# Substitutions in a minibinder against the Manduca sexta 27 kDa hemolymph glycoprotein

The target was the 27 kDa hemolymph glycoprotein of Manduca sexta.

Target sequence: QEIDLSDQRREQYRNMLAAQCRKMGAEDKVKDVESSVRNFVECLRGIVDPQAIKKEIEEAKPKGELDEVFKKYCAKAPVLKTCISSLLDGVRPCVDKVAIDHYGPLLNTTNQLIDFVCYKDGERIALFIAHGGSECFKNSTEDLKKCAEEMKNSFPSVEAAKAMSLPDKCGKFDDLTTCMVTSLEKCENPTPANMAESLLKFIRKDSPCNAAVPKD

Starting binder sequence: LILAFLAKSWLSTNDFDFPRFLAIISNQTLQKIKDELDDDGDDDDEKEIIDSIMDILEKFFLN

All structures and binding outcomes here were computed rather than measured in experiments.

## Trial 1

With p.Gln28Met in binder helix 2, computed binding went up. Glutamine had rested against target Tyr13; methionine kept that contact and also reached target Leu17. A flexible, nonpolar side chain probably suited this hydrophobic patch better than an amide. The variant became the parent.

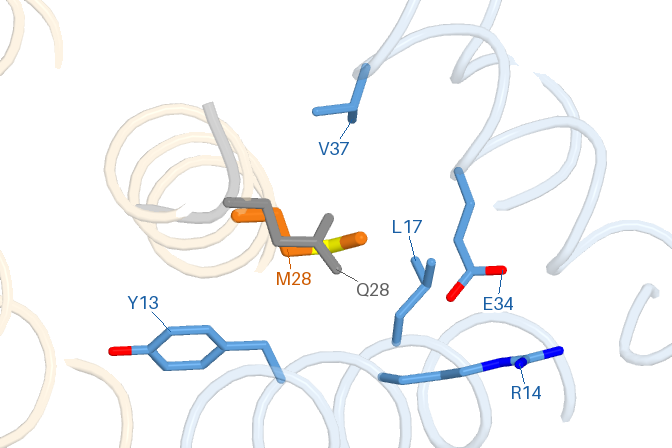
The p.Gln28Met site, with the old side chain gray, the new one orange, and target residues including Tyr13, Leu17 and Val37 blue. Only one of the repeated predictions is pictured each time, with dashes for its possible hydrogen bonds; some don't hold up in repeat predictions, and the text doesn't count them.

## Trial 2

The pair p.Phe16Glu/p.Phe60Leu left computed binding about level, and the parent was kept. In helix 2, Glu16 stayed against target Lys162 and added a hydrogen bond to its backbone. In helix 3, Leu60 retained target Met151 but exchanged Phe155 for Ala148 and Leu176, perhaps an even trade of nonpolar contacts.

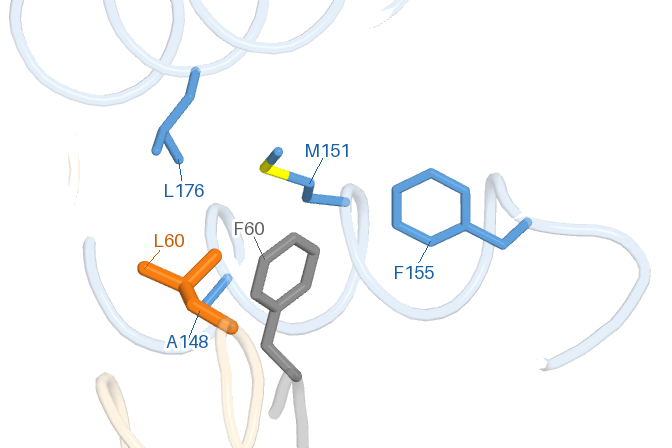
Binder p.Phe60Leu among target Ala148, Met151, Phe155 and Leu176.

## Trial 3

Computed binding held steady after p.Lys32Arg in helix 2. Like lysine, arginine lay against target Arg38 and Val41, and its positive charge sat close to that of Arg38. The swap offered no new partner and was not adopted.

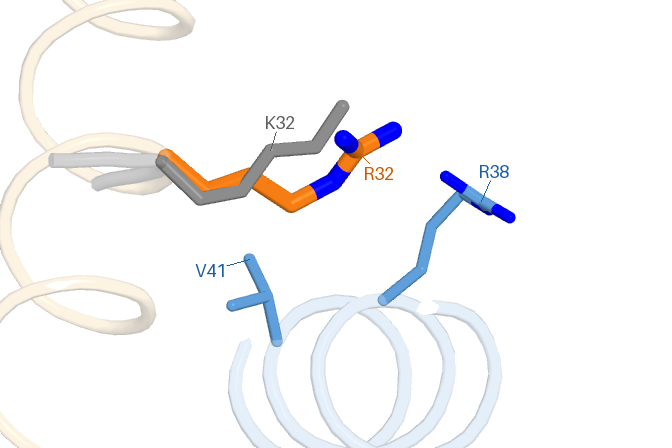
Binder p.Lys32Arg beside target Arg38 and Val41.

## Trial 4

Combining p.Ala4Tyr/p.Asp55Asn/p.Lys59Tyr made little difference to computed binding. Tyr4 in helix 1 kept alanine's contacts with target Leu113 and Ile203 and hydrogen-bonded to the Thr109 backbone. In helix 3, Tyr59 formed hydrogen bonds with target Lys152 and Asn153, while Asn55 reduced a salt bridge with target Arg9 to a hydrogen bond. Gains and losses may have cancelled, and the parent stayed.

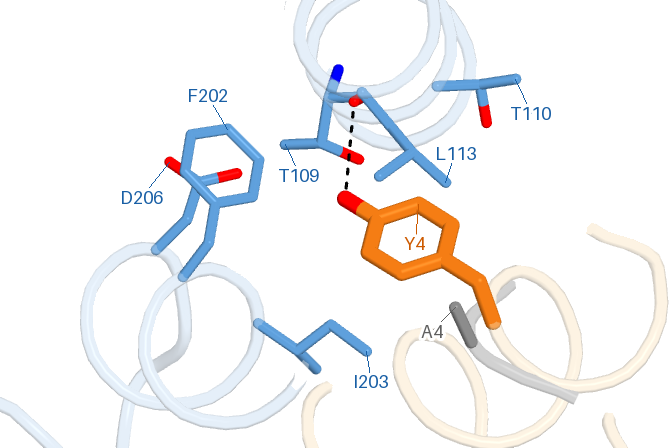
Binder p.Ala4Tyr near target Thr109, Leu113 and Ile203.

## Trial 5

The substitutions p.Leu1Met/p.Ala7Leu/p.Thr29Val sent computed binding up and formed the next parent. The N-terminal Met1 added target Ile114 to its contact with Leu113. In helix 1, Leu7 extended beyond target Phe173 to Leu176. In helix 2, Val29 replaced a hydroxyl with a methyl and touched target Val37 as well as Phe40. Fuller coverage of hydrophobic surface was a plausible cause, although no substitution was tested alone.

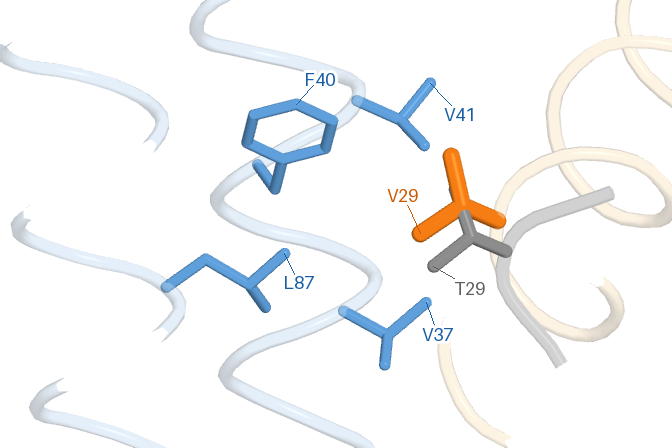
Binder p.Thr29Val with target Val37, Phe40, Val41 and Leu87.

## Trial 6

After p.Phe18Glu/p.Met54Gln, computed binding was essentially unchanged, so the pair was set aside. Phe18 in helix 2 had contacted target Val95, Ala99, Tyr103 and Leu106; glutamate instead hydrogen-bonded to target His102. Gln54 in helix 3 gained a hydrogen bond to target Arg9. The contacts did not readily explain why losing so much aromatic packing cost so little.

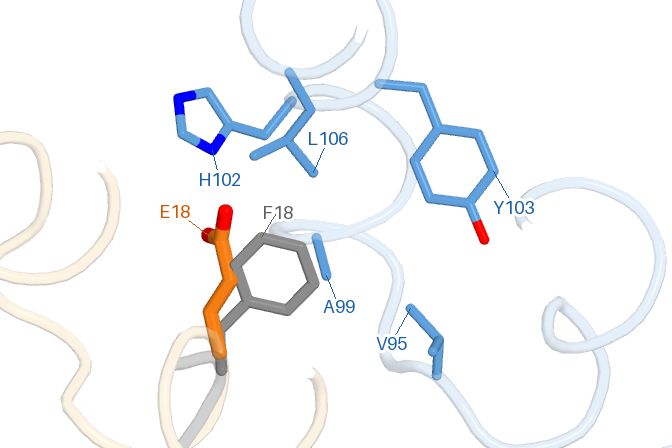
Binder p.Phe18Glu amid target Val95, Ala99, His102, Tyr103 and Leu106.

## Trial 7

With p.Thr13Val/p.Gln31His/p.Ser52Tyr, computed binding stayed near the parent's. Val13, in a loop, preserved threonine's contacts with target His102 and Lys169. His31 in helix 2 kept target Arg10, reached Tyr13 and hydrogen-bonded to Ser6. Tyr52 in helix 3 spread from target Thr141 onto Leu144 and Lys145. The extra contacts brought no evident benefit, and the set was dropped.

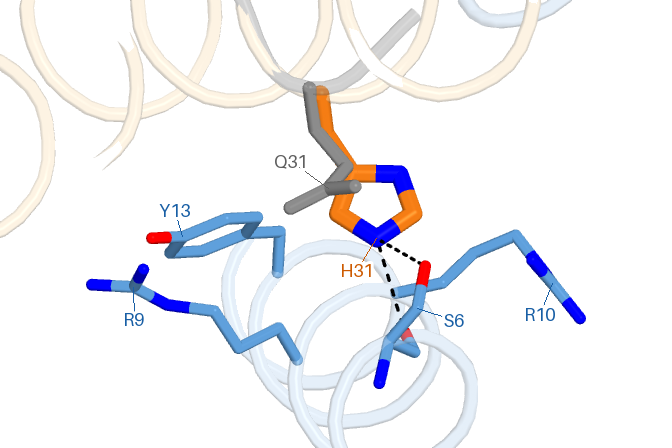
Binder p.Gln31His facing target Ser6, Arg9, Arg10 and Tyr13.

## Trial 8

The helix 1 substitution p.Leu11Phe had no appreciable effect on computed binding. Phenylalanine retained target Lys169, Phe173, Ser207 and Cys209 and added Pro208. Leucine apparently filled the site adequately already, and it remained in the parent.

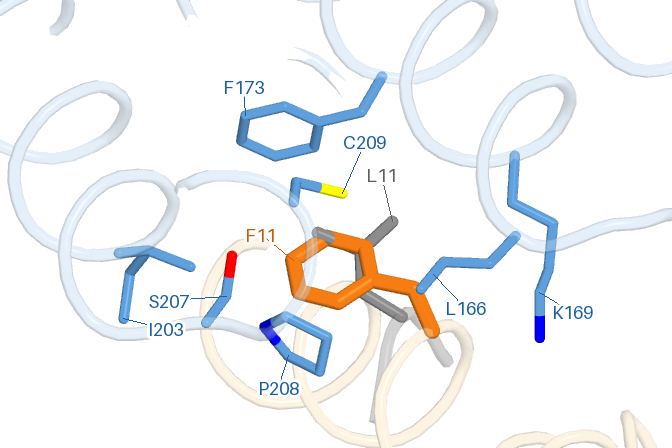
Binder p.Leu11Phe among target Lys169, Phe173, Ser207, Pro208 and Cys209.

## Trial 9

Tested alone, p.Met54Gln left computed binding flat and was not carried forward. Both side chains lay against target Arg9, and glutamine also hydrogen-bonded to it. Such a bond may gain little when both partners could otherwise bond to water.

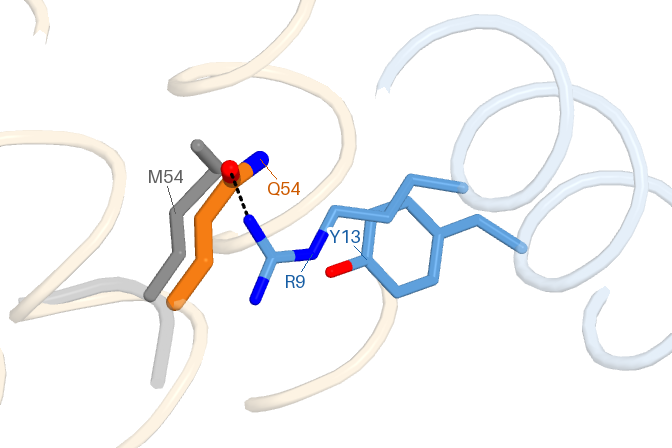
Binder p.Met54Gln next to target Arg9 and Tyr13.

## Trial 10

For p.Leu7Tyr, computed binding came out about the same. Tyrosine kept target Phe173 and Leu176, reached Met151 and hydrogen-bonded to the backbone at Lys169, Lys172 and Phe173. Nearby, binder Met1, Leu3 and Ala4 lost hydrophobic contacts, possibly offsetting those gains. The parent kept Leu7.

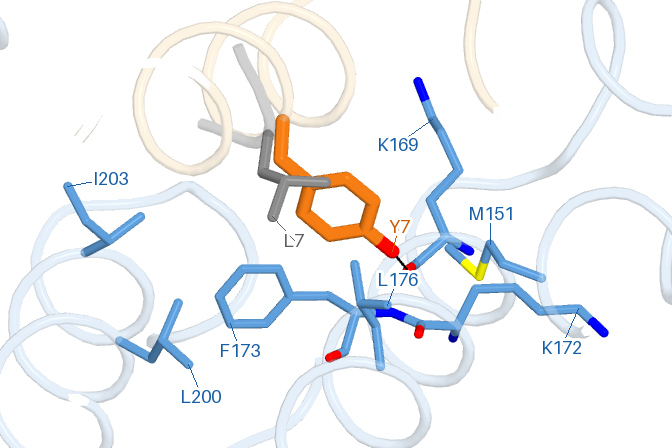
Binder p.Leu7Tyr with target Met151, Lys169, Lys172, Phe173 and Leu176.

## Trial 11

When p.Lys32Arg/p.Met54Gln were combined, computed binding went up slightly, and both entered the parent. Arg32 added packing against target Arg38 to the existing Val41 contact, despite the like charges, and Gln54 again hydrogen-bonded to target Arg9. Each had been neutral alone, Arg32 on an earlier parent, so small effects may have added up.

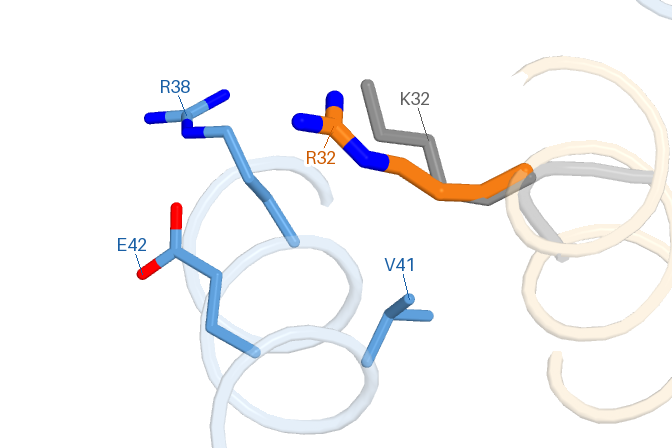
Binder p.Lys32Arg alongside target Arg38, Val41 and Glu42.

## Trial 12

Under p.Phe16Arg/p.Glu36Asp/p.Gln54Trp, computed binding went down, and the variant was discarded. Arg16 hydrogen-bonded to the backbone of target Lys162, but brought positive charge toward that lysine. In helix 2, the shorter Asp36 lost glutamate's salt bridge to target Arg45. Trp54 gave up the hydrogen bond to target Arg9 while gaining contact with Tyr13. The lost polar pairings were plausible causes, but their effects could not be separated.

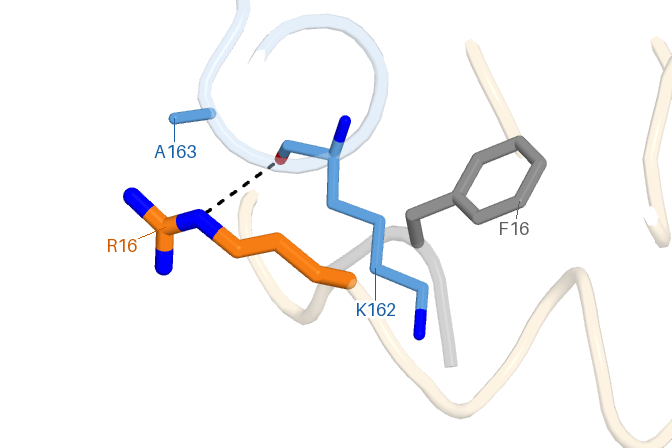
Binder p.Phe16Arg by target Lys162 and Ala163.

## Trial 13

Introducing p.Lys8His/p.Lys59Trp scarcely moved computed binding, and neither was retained. His8 in helix 1 kept the hydrogen bond to target Thr109 and replaced the salt bridge to Asp206 with hydrogen bonding, which may have compensated. Trp59 simply leaned on target Lys145, as lysine had.

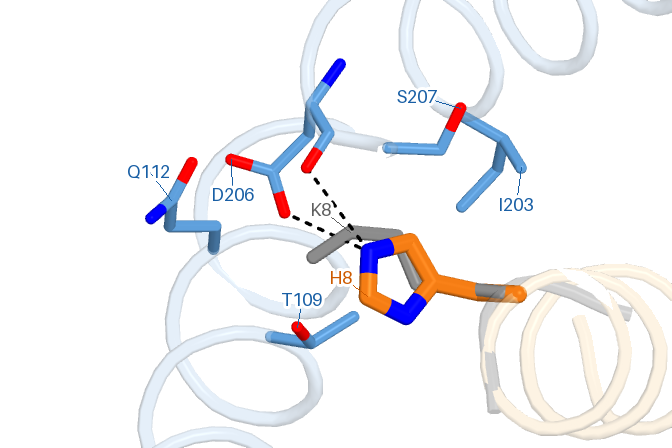
Binder p.Lys8His near target Thr109, Ile203, Asp206 and Ser207.

## Trial 14

With p.Met1Leu/p.Met28Glu, computed binding went down sharply. In the parent, Met28 touched target Tyr13, Leu17 and Val37. Glutamate lost the latter two and, although it hydrogen-bonded to the backbone of target Arg14, sat near the like charge of Glu34. Binder Leu1 restored the starting residue and still met nonpolar partners, target Leu113 and Val117. An acid in a hydrophobic patch was therefore the likelier cause. Both substitutions were rejected.

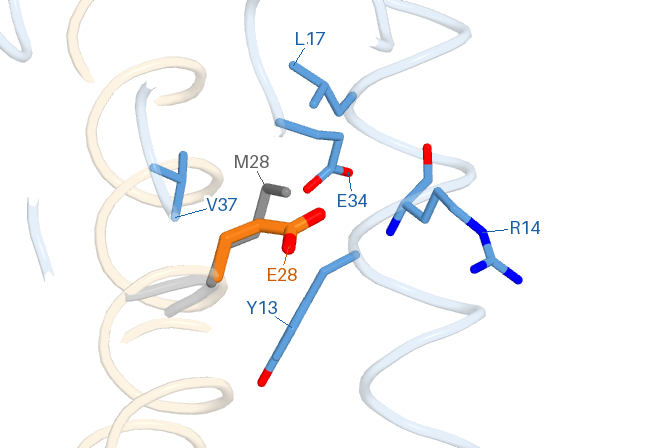
Binder p.Met28Glu among target Tyr13, Arg14, Leu17, Glu34 and Val37.

## Trial 15

The set p.Asn27Trp/p.Glu46Thr/p.Ser52Asn produced no clear shift in computed binding. Trp27 in helix 2 traded a hydrogen bond to target Tyr13 for broader packing across Arg9, Arg10 and Tyr13. In helix 3, Thr46 lost the salt bridge to target Lys54, while binder Asn52 gained a hydrogen bond to target Lys145. These changes may have balanced, and the parent stood.

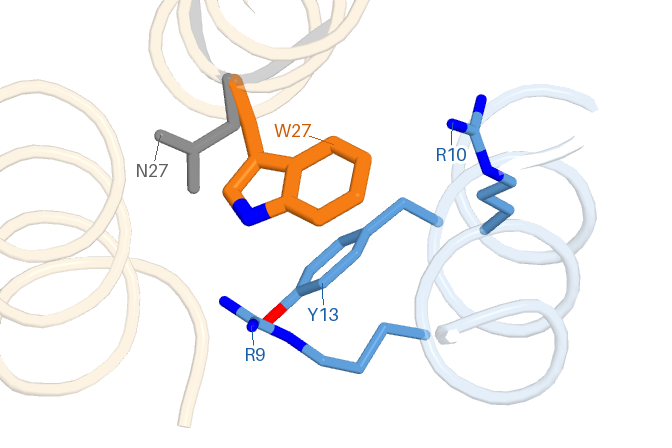
Binder p.Asn27Trp with target Arg9, Arg10 and Tyr13.

## Trial 16

Following p.Asp55Tyr, computed binding was much as before. Aspartate's salt bridges to target Arg9 and Lys145 gave way to packing against Lys145 and Glu149 and a hydrogen bond to Glu149. Those bridges thus appeared replaceable, though the parent kept Asp55.

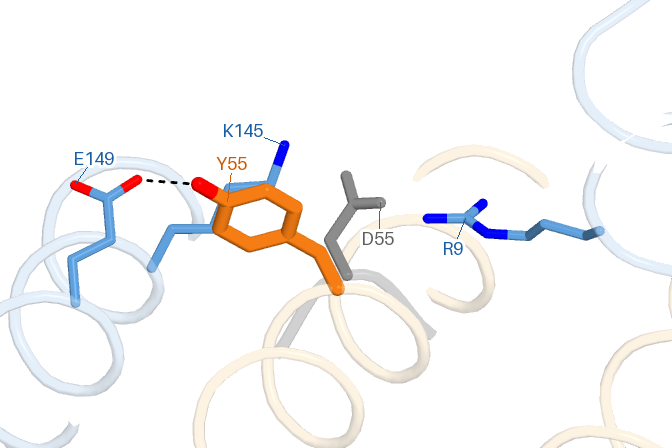
Binder p.Asp55Tyr beside target Arg9, Lys145 and Glu149.

## Trial 17

The combination p.Phe21Asn/p.Asn27Phe/p.Gln54Tyr drove computed binding far down and was abandoned. Phe21 in helix 2 had nestled against target Gln20, Val91, Cys94 and Val95; asparagine held only Gln20, with a hydrogen bond. Binder Phe27 and Tyr54 lost hydrogen bonds to target Tyr13 and Arg9, respectively. Removing the ring from its hydrophobic site probably mattered, but this was not isolated.

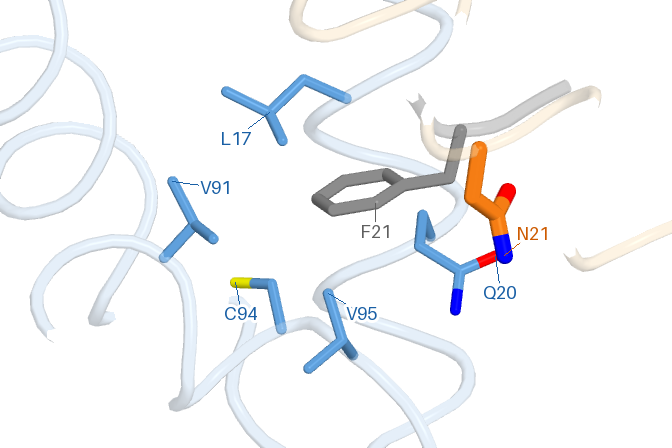
Binder p.Phe21Asn amid target Leu17, Gln20, Val91, Cys94 and Val95.

## Trial 18

With p.Arg32Tyr/p.Asp42Gly/p.Lys59Ile, computed binding remained level. Tyr32 kept target Arg38 and Val41 without the charge repulsion, and binder Gly42, in a loop, made a backbone hydrogen bond to target Lys54. Ile59 moved from target Lys145 to Ala148, Glu149 and Lys152. Binder Glu46 lost its salt bridge to target Lys54, perhaps offsetting any gain, and the parent was retained.

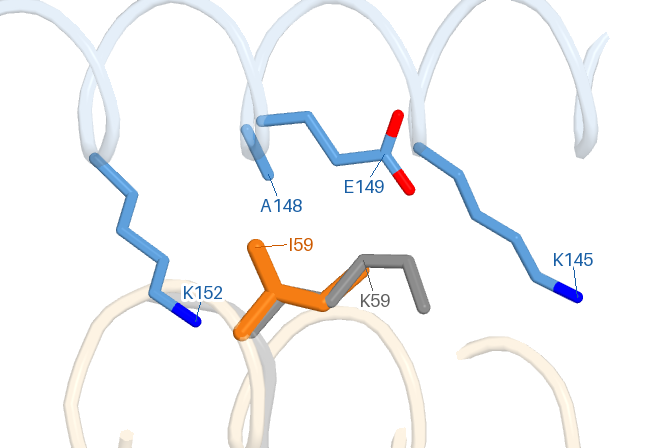
Binder p.Lys59Ile near target Lys145, Ala148, Glu149 and Lys152.

## Final design

The best design came from trial 11 and carried p.Leu1Met/p.Ala7Leu/p.Gln28Met/p.Thr29Val/p.Lys32Arg/p.Met54Gln. Its computed binding was far above that of the starting binder, and its interface was predicted with moderate confidence.

Final binder sequence: MILAFLLKSWLSTNDFDFPRFLAIISNMVLQRIKDELDDDGDDDDEKEIIDSIQDILEKFFLN

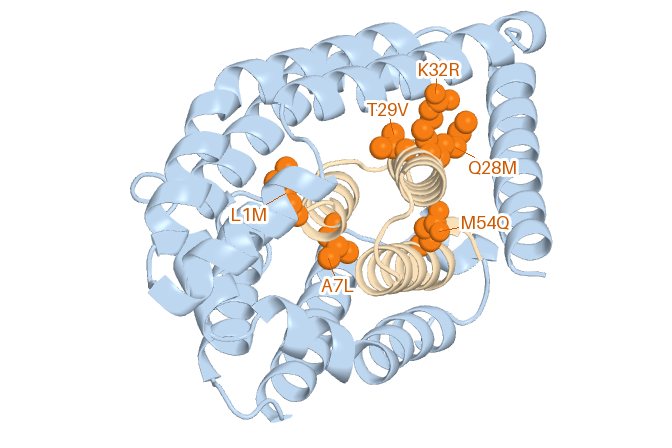
The final complex, with the target pale blue, the binder pale orange and side chains that differ from the start as orange spheres.

## What this target wants from a binder

The predictions favored nonpolar side chains on the target's hydrophobic patches. The clearest case was binder Met28, against target Tyr13, Leu17 and Val37. Along the same helix, binder Phe21 covered target Val91, Cys94 and Val95, and binder Val29 met target Phe40. At the binder's N-terminal end, Met1 covered target Leu113 and Ile114, while Leu7 and Leu11 both met target Phe173. Met1, Leu7 and Val29 were favored as a group, and aromatic rings at positions 7 or 11 added no predicted benefit.

Around these patches, the favored design paired binder Glu36 with target Arg45, binder Lys8 with target Asp206, and binder Gln54 with target Arg9. Polar contacts at binder positions 8 and 55 appeared exchangeable, and extra hydrogen bonds seldom coincided with higher computed binding.

The predictions disfavored most strongly the variants with an acid at binder position 28 or a small polar residue at 21. A shortened acid at 36 and aromatic rings at 54 also appeared only where computed binding went down. All of these came in combination with other substitutions, so each was a likely liability rather than an isolated one.